# Tuning a minibinder against a Leptospira DUF2283 protein

The target, a DUF2283 domain-containing protein from Leptospira: MKITHYPETDSIYIDLANRPSAETREVNTDLNIDLDAEGKLVGIDIHGNASQYVDLSSFHIETLET

The starting minibinder, 79 residues long: SFRKWYNYLKYMLKILKKQVAARPSVSPEVQSLLAEAEQLLQAAEQEAAANPGDDEAAKRILREAKKDLKAVDFMLEQQ

Modelled complex:
């Protein structure tokens, strides 16, 4: 998983799969999703105001034990 | 909005052009996709200007440009 921050436009892209995107769908005015040719999620972008949704100065990944 | 999305993709194009320029060579497909994405961004801006207040056609063009830009990003990651 790769997260790219575009500070000039206050945008982020989350690359979930490192596979080519075939289609983009608009979820809302700030949020698009990218799908591969089979309709599987490969990416998410938050464009134009990502700092309202995400605090990039503090970042945690927590895997809960099974 | 069209303007926020256009500016985001315009910046992405700028970054990818810089990455390509920093490499000794890239495939002809990468070069073709970047050129197409730039043309699509110009076409999307023209479409939005021609239809103020209805930006859906222009946004469809932006989706195609984004697809090309993400394809370039993916191919550069493979090198």
């Amino acid at each position: 998983m790769k997260i790219t921050h575009y500070p000039e436009t206050d945008s982020i892209y989350i690359d979930l799969a490192n596979r080519p995107s075939a289609e983009t769908r608009e979820v809302n005015t700030d949020l698009n999703i990218d799908l591969d040719a089979e309709g599987k999620l490969v990416g998410i972008d938050i464009h134009g105001n990502a700092s309202q949704y995400v605090d990039l100065s503090s970042f945690h990944i927590e895997t809960l034990e099974t | 909005s069209f303007r926020k999305w256009y500016n985001y993709l315009k910046y992405m194009l700028k970054i990818l052009k810089k990455q390509v320029a920093a490499r000794p060579s890239v495939s002809p497909e990468v070069q073709s996709l970047l050129a197409e994405a730039e043309q699509l961004l110009q076409a999307a801006e023209q479409e939005a200007a021609a239809n103020p207040g209805d930006d859906e056609a222009a946004k469809r063009i932006l989706r195609e440009a984004k697809k090309d830009l993400k394809a370039v990003d993916f191919m550069l990651e493979q090198q």

The site is a set of strands with their adjoining loops. Binder helix 1 lies over target Tyr6, His47 and the Glu8–Thr9 loop. Helix 3 crosses target Tyr13 and Thr24, among the carboxylates of Asp15, Glu26, Asp34 and Asp45. All structures and binding outcomes here are computed, not measured. Each design is made from, and compared with, the best one so far, which we call the template.

## Design 1: F74M

With F74M, predicted binding holds steady. Binder Phe74, on helix 3, rests against target Asn18 and Pro20. The methionine variant cannot be placed reliably, so we cannot tell whether its flexible chain stands in for the ring. The template stays.

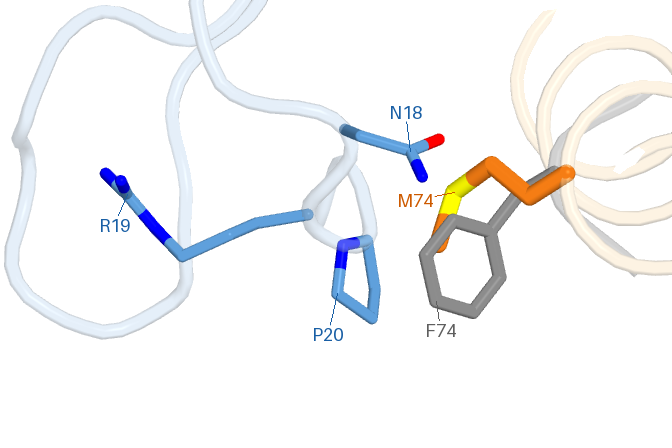
F74M, with the old side chain in gray, the new one in orange, and target Asn18, Arg19 and Pro20 in blue. Dashes in these pictures mark polar contacts in a single prediction; some don't hold up in repeat predictions, and the text doesn't count them.

## Design 2: S1A+K70R+E77K

The modeled complex suggests that S1A+K70R+E77K leaves binding unchanged. The binder's first residue grazes target Thr29 either way. On helix 3, Arg70 keeps the contact with target Tyr13 and adds a salt bridge to Asp15. Binder Lys77 also pairs with that aspartate, but now faces target Lys2 with a like charge where glutamate made a salt bridge. Gains and losses may cancel, and nothing is kept.

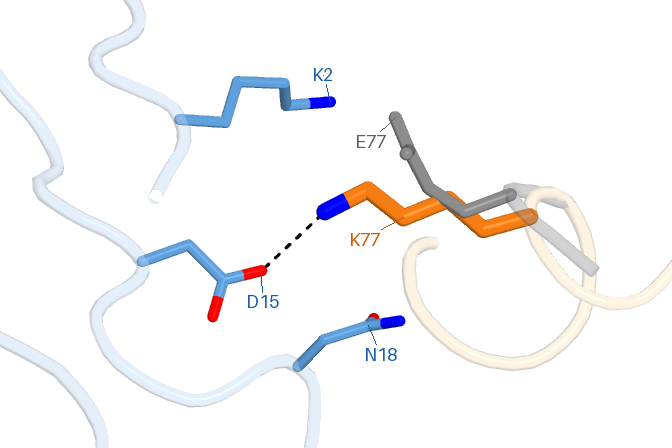
E77K beside target Lys2, Asp15 and Asn18.

## Design 3: K14T+K67R+E77M

For K14T+K67R+E77M, computed binding strength stays about the same. In the template, binder Lys14 skims target Glu8, binder Lys67 skims target Ser21 and Ala22, and binder Glu77 pairs with target Lys2. The variant's placement is too uncertain to say what replaces these contacts, and it is set aside.

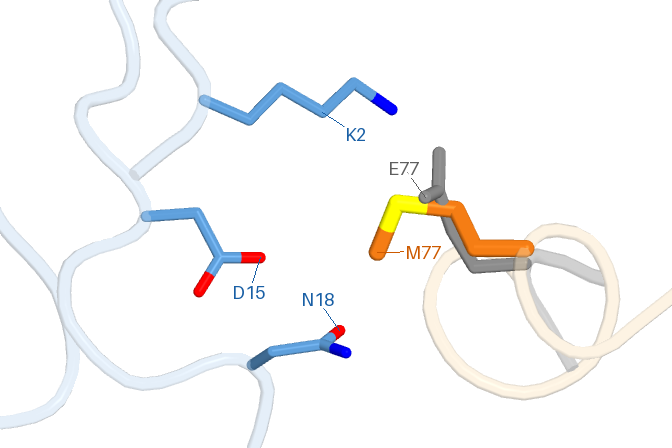
E77M with target Lys2, Asp15 and Asn18.

## Design 4: Y11K+K66I

The predicted grip of Y11K+K66I loosens, so the template stands. On helix 1, Tyr11 had covered target Tyr6, Glu8 and Thr9; on helix 3, Lys66 had bridged target Asp34 and Asp45. Isoleucine cannot balance those acids, which is a plausible cost, but there is no dependable complex and either mutation could be responsible.

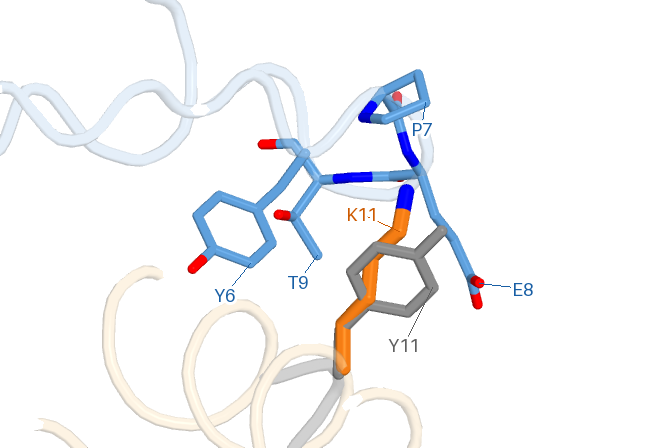
Y11K laid onto the earlier design's pose, beside target Tyr6, Glu8 and Thr9.

## Design 5: Y11F+K59R

After Y11F+K59R, expected affinity is level with the template's. Binder Phe11 covers the same target residues as tyrosine, and binder Arg59 preserves the helix 3 salt bridge to target Glu26. The tyrosine hydroxyl seems dispensable. Neither mutation is retained.

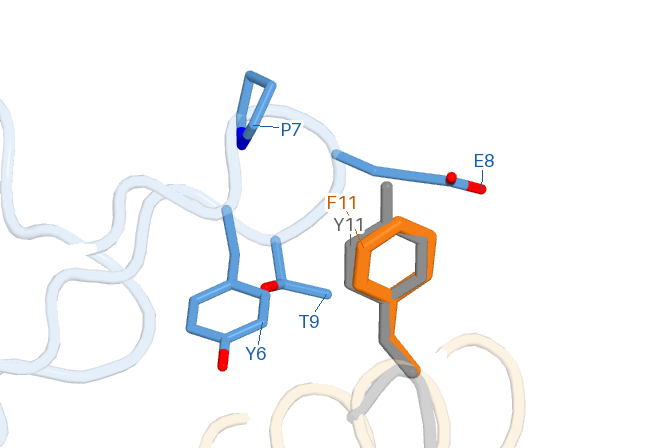
Y11F against target Tyr6, Glu8 and Thr9.

## Design 6: K4E+E77A

K4E+E77A neither helps nor hurts modeled binding and is not adopted. Binder Lys4, on helix 1, had paired with target Asp30 and touched Gly48; glutamate puts a like charge by that aspartate. Binder Ala77 gives up the bridge to target Lys2. Those bridges may be worth little, or a new hydrogen bond from binder Tyr8 to target Asp45 may compensate.

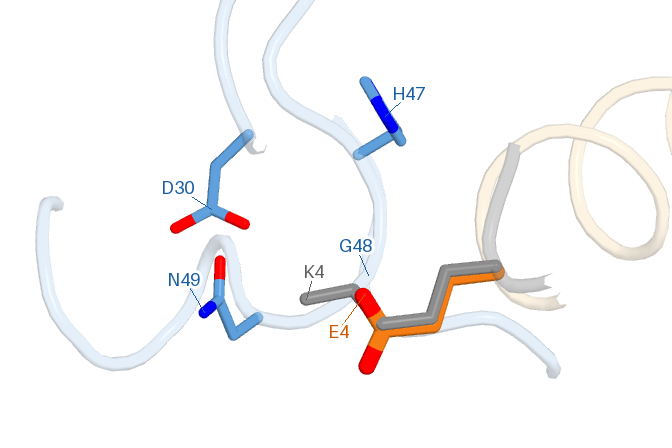
K4E near target Asp30, His47 and Gly48.

## Design 7: Y11V+K59Y

With Y11V+K59Y, binding holds steady in the model. The binder's smaller Val11 still meets target Glu8 and Thr9 but loses Tyr6, which binder Ile15 now contacts. Binder Tyr59 loses the bridge to target Glu26 and finds no lasting partner. Neither the ring at 11 nor that bridge looks essential. The template is unchanged.

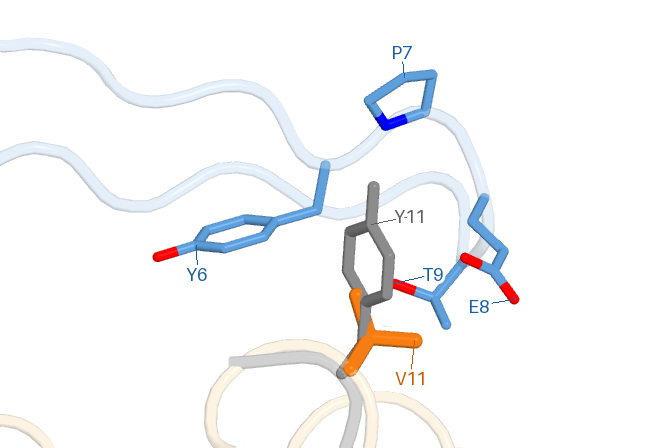
Y11V beside target Tyr6, Glu8 and Thr9.

## Design 8: Y11E+K67V

The modeled complex suggests that Y11E+K67V tightens binding greatly, and it becomes the template. Binder Glu11 keeps the tyrosine's packing partners and adds hydrogen bonds to the backbone of target Glu8 and Thr9 and to the Thr9 side chain. A carboxylate is a good acceptor for loop amides and a hydroxyl, which may outweigh the nearby charge of target Glu8.

On helix 3, Val67 settles against target Ala22 and Glu23, where lysine made only glancing contact with the site. Binder Ile15 also gains target Tyr6, and binder Lys66 gains target Tyr13 and Thr24, while binder Glu77 loses its packing against target Lys2. We cannot divide the credit between the two mutations.

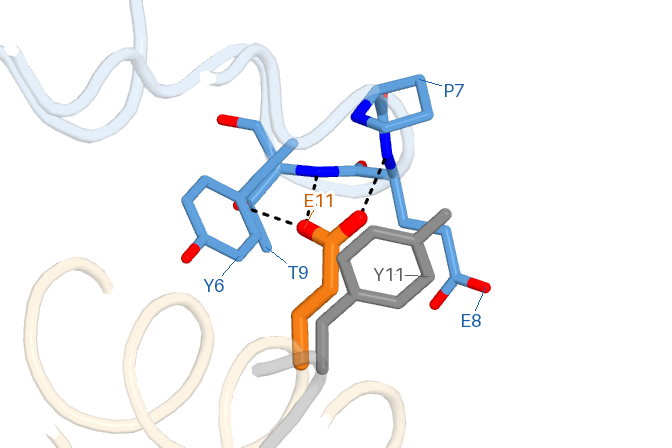
Y11E at target Tyr6, Pro7, Glu8 and Thr9.

## Design 9: Y8F

For Y8F, predicted binding strength persists. On helix 1, phenylalanine sits against target Tyr6, Ser11, Asp45 and His47 just as tyrosine does, and binder Ser1 picks up a backbone hydrogen bond with target Thr29. The ring appears sufficient without its hydroxyl, but the template keeps Tyr8.

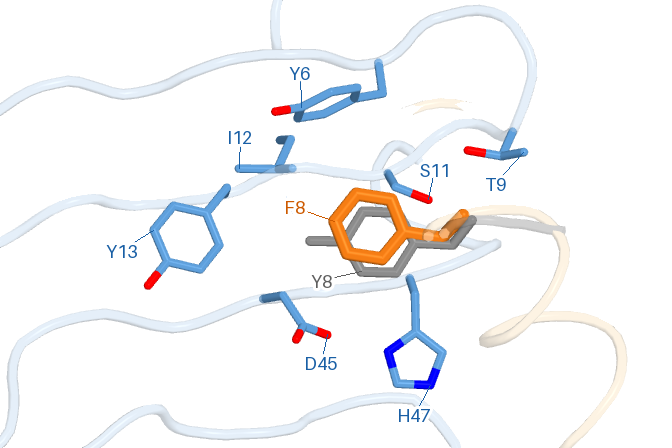
Y8F among target Tyr6, Ser11, Asp45 and His47.

## Design 10: E11Q+K66D+F74I

The modeled grip of E11Q+K66D+F74I loosens sharply, and the design is dropped. Binder Gln11 still bonds to target Thr9 but loses the Glu8 backbone. Binder Asp66 hydrogen-bonds to target Thr24, yet puts negative charge beside Asp34 and Asp45, which now pair with binder Lys70. Binder Ile74 loses target Pro20, and binder Trp5 and Arg63 come off target Thr24. The charge reversal is an obvious suspect, though it is not isolated.

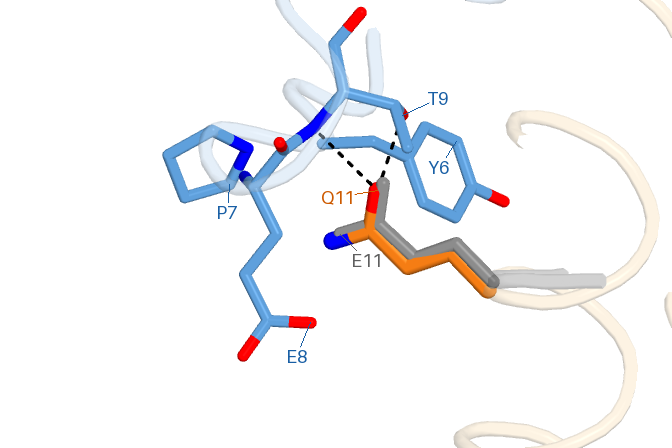
E11Q beside target Tyr6, Glu8 and Thr9.

## Design 11: E11M+Q78T

After E11M+Q78T, expected affinity falls far below the template's. Binder Met11 touches only target Glu8 and makes none of the loop hydrogen bonds. The bridges from binder Lys4 and Lys14 to target Asp30 and Glu8 also go. Binder Thr78, on helix 3, forfeits just a faint contact with target Asn18, so position 11 is the likelier cause. Neither mutation is kept.

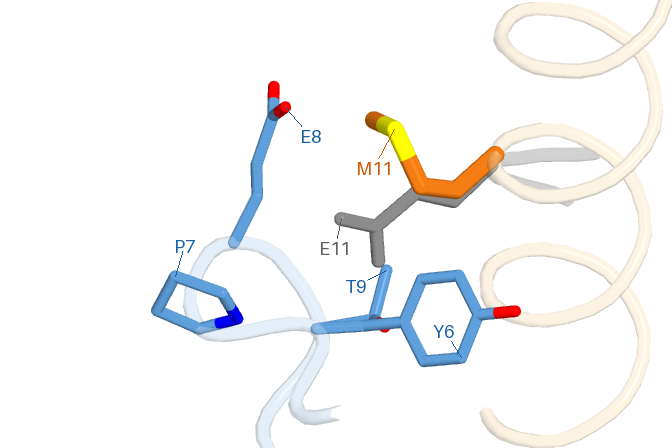
E11M with target Tyr6, Glu8 and Thr9.

## Design 12: W5Q

W5Q helps predicted binding and joins the template. Binder Trp5, on helix 1, had lain against target Thr24, Asn32 and His47, with a hydrogen bond to the histidine. Glutamine stays against target His47 and hydrogen-bonds to Asn32 instead. This gain belongs to a single mutation, perhaps because a slim amide suits this polar patch better than a bulky indole.

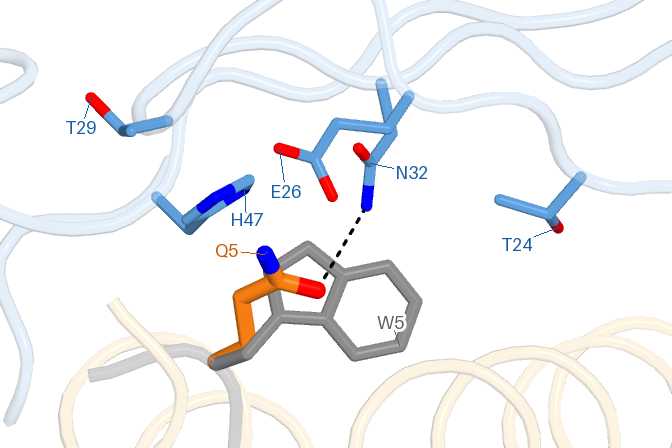
W5Q near target Thr24, Asn32 and His47.

## Design 13: K70L

With K70L, computed binding drops steeply, so the template keeps lysine. Binder Lys70 lies along target Tyr13, and the leucine variant has no trustworthy placement. Leucine offers hydrocarbon but lacks lysine's reach and charge, either of which could matter on this acidic surface.

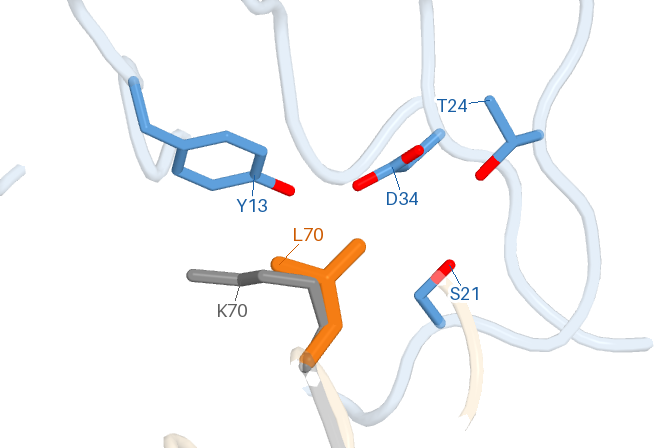
K70L laid onto the earlier design's pose, with target Tyr13, Thr24 and Asp34.

## Design 14: R63S

The modeled complex suggests that R63S does not change binding. Binder Arg63, on helix 3, leans on target Thr24 and pairs with Glu26; serine only brushes the threonine. Binder Lys66 also leaves target Tyr13. These contacts appear expendable, and the template remains as it is.

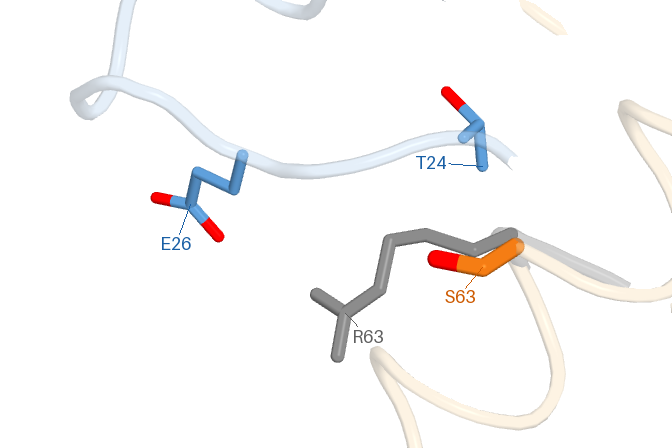
R63S beside target Thr24 and Glu26.

## Design 15: Y8K+E11K

For Y8K+E11K, predicted binding strength shrinks drastically. The binder gives up both the ring that contacts target Tyr6, Ser11, Asp45 and His47 and the carboxylate that holds the target's Glu8–Thr9 loop. Lysine cannot accept those hydrogen bonds, but without a reliable complex we cannot separate the two losses. Both mutations are discarded.

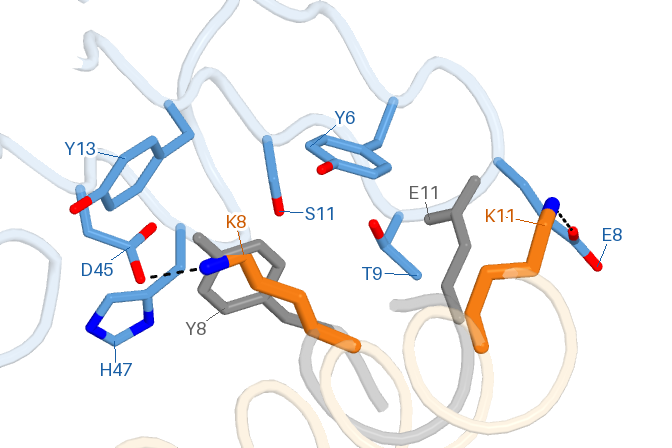
Y8K+E11K with target Tyr6, Glu8, Thr9, Asp45 and His47.

## Design 16: R63K+K70R+Q78N

The computed grip of R63K+K70R+Q78N tightens, and all three mutations are kept. Binder Arg70 stays on target Tyr13 and adds a salt bridge to Asp15. Binder Lys63 keeps target Thr24 but loses Glu26, and binder Asn78 retains glutamine's hydrogen bond to target Asn18.

Elsewhere, binder Lys4 bonds to the backbone of target Thr29, and binder Asp73 pairs with target Lys2. Binder Glu77 no longer crowds target Asp15, while binder Lys66 loses target Tyr13. The arginine's bridge is a tempting explanation, but it also forms in design 2 without a net gain, so any benefit probably depends on its neighbors.

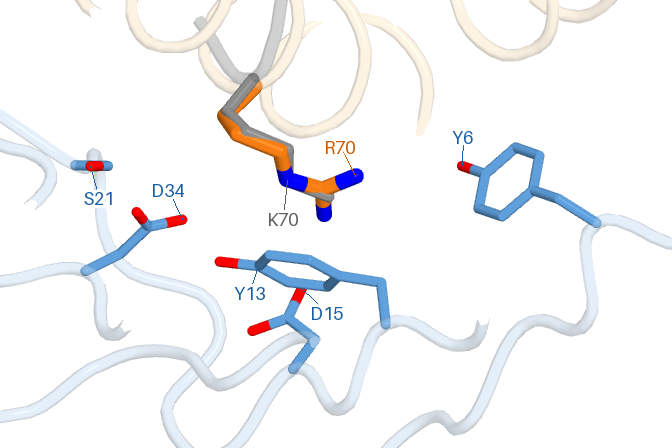
K70R among target Tyr13, Asp15 and Asp34.

## The best design and what the target wants

Design 16 is the best overall. It carries W5Q+Y11E+R63K+K67V+K70R+Q78N, has a confidently modeled interface, and is predicted to bind far better than the start.

Its sequence: SFRKQYNYLKEMLKILKKQVAARPSVSPEVQSLLAEAEQLLQAAEQEAAANPGDDEAAKRILKEAKVDLRAVDFMLENQ

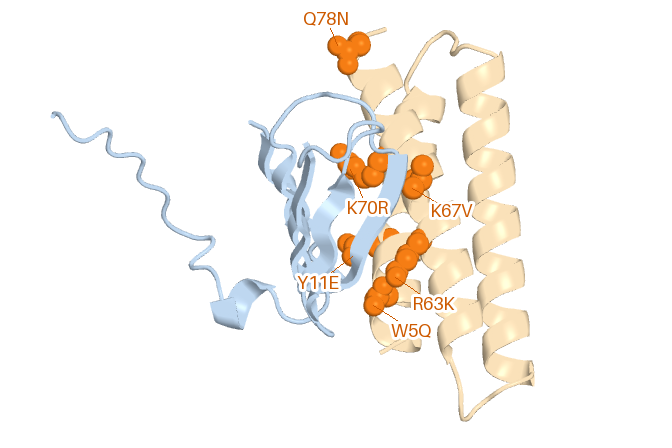
The whole final complex, with the target in pale blue, the binder in pale orange, and side chains that differ from the start as orange spheres.

On binder helix 1, the predictions favor glutamate at 11 to accept hydrogen bonds from the target's Glu8–Thr9 loop, and glutamine at 5 to meet target Asn32. Either tyrosine or phenylalanine serves at 8, against target Tyr6 and His47.

On helix 3, they favor long, positive side chains: lysine at 66 for target Asp34 and Asp45, and lysine or arginine at 70 along target Tyr13, with arginine also reaching Asp15. A compact valine at 67 fits against target Ala22 and Glu23. The evidence for binder positions 11, 66 and 67 comes only from combined mutations. The salt bridges from binder positions 4, 59, 63 and 77 look more negotiable.

The changes to avoid, going by the predicted losses, are leucine at 70, an acid or a hydrophobe at 66, and giving up Glu11, including by putting lysines at both 8 and 11. Acidic as this target is, it appears to want positive charge specifically over its strand aspartates, and a hydrogen-bond acceptor at its Glu8–Thr9 loop.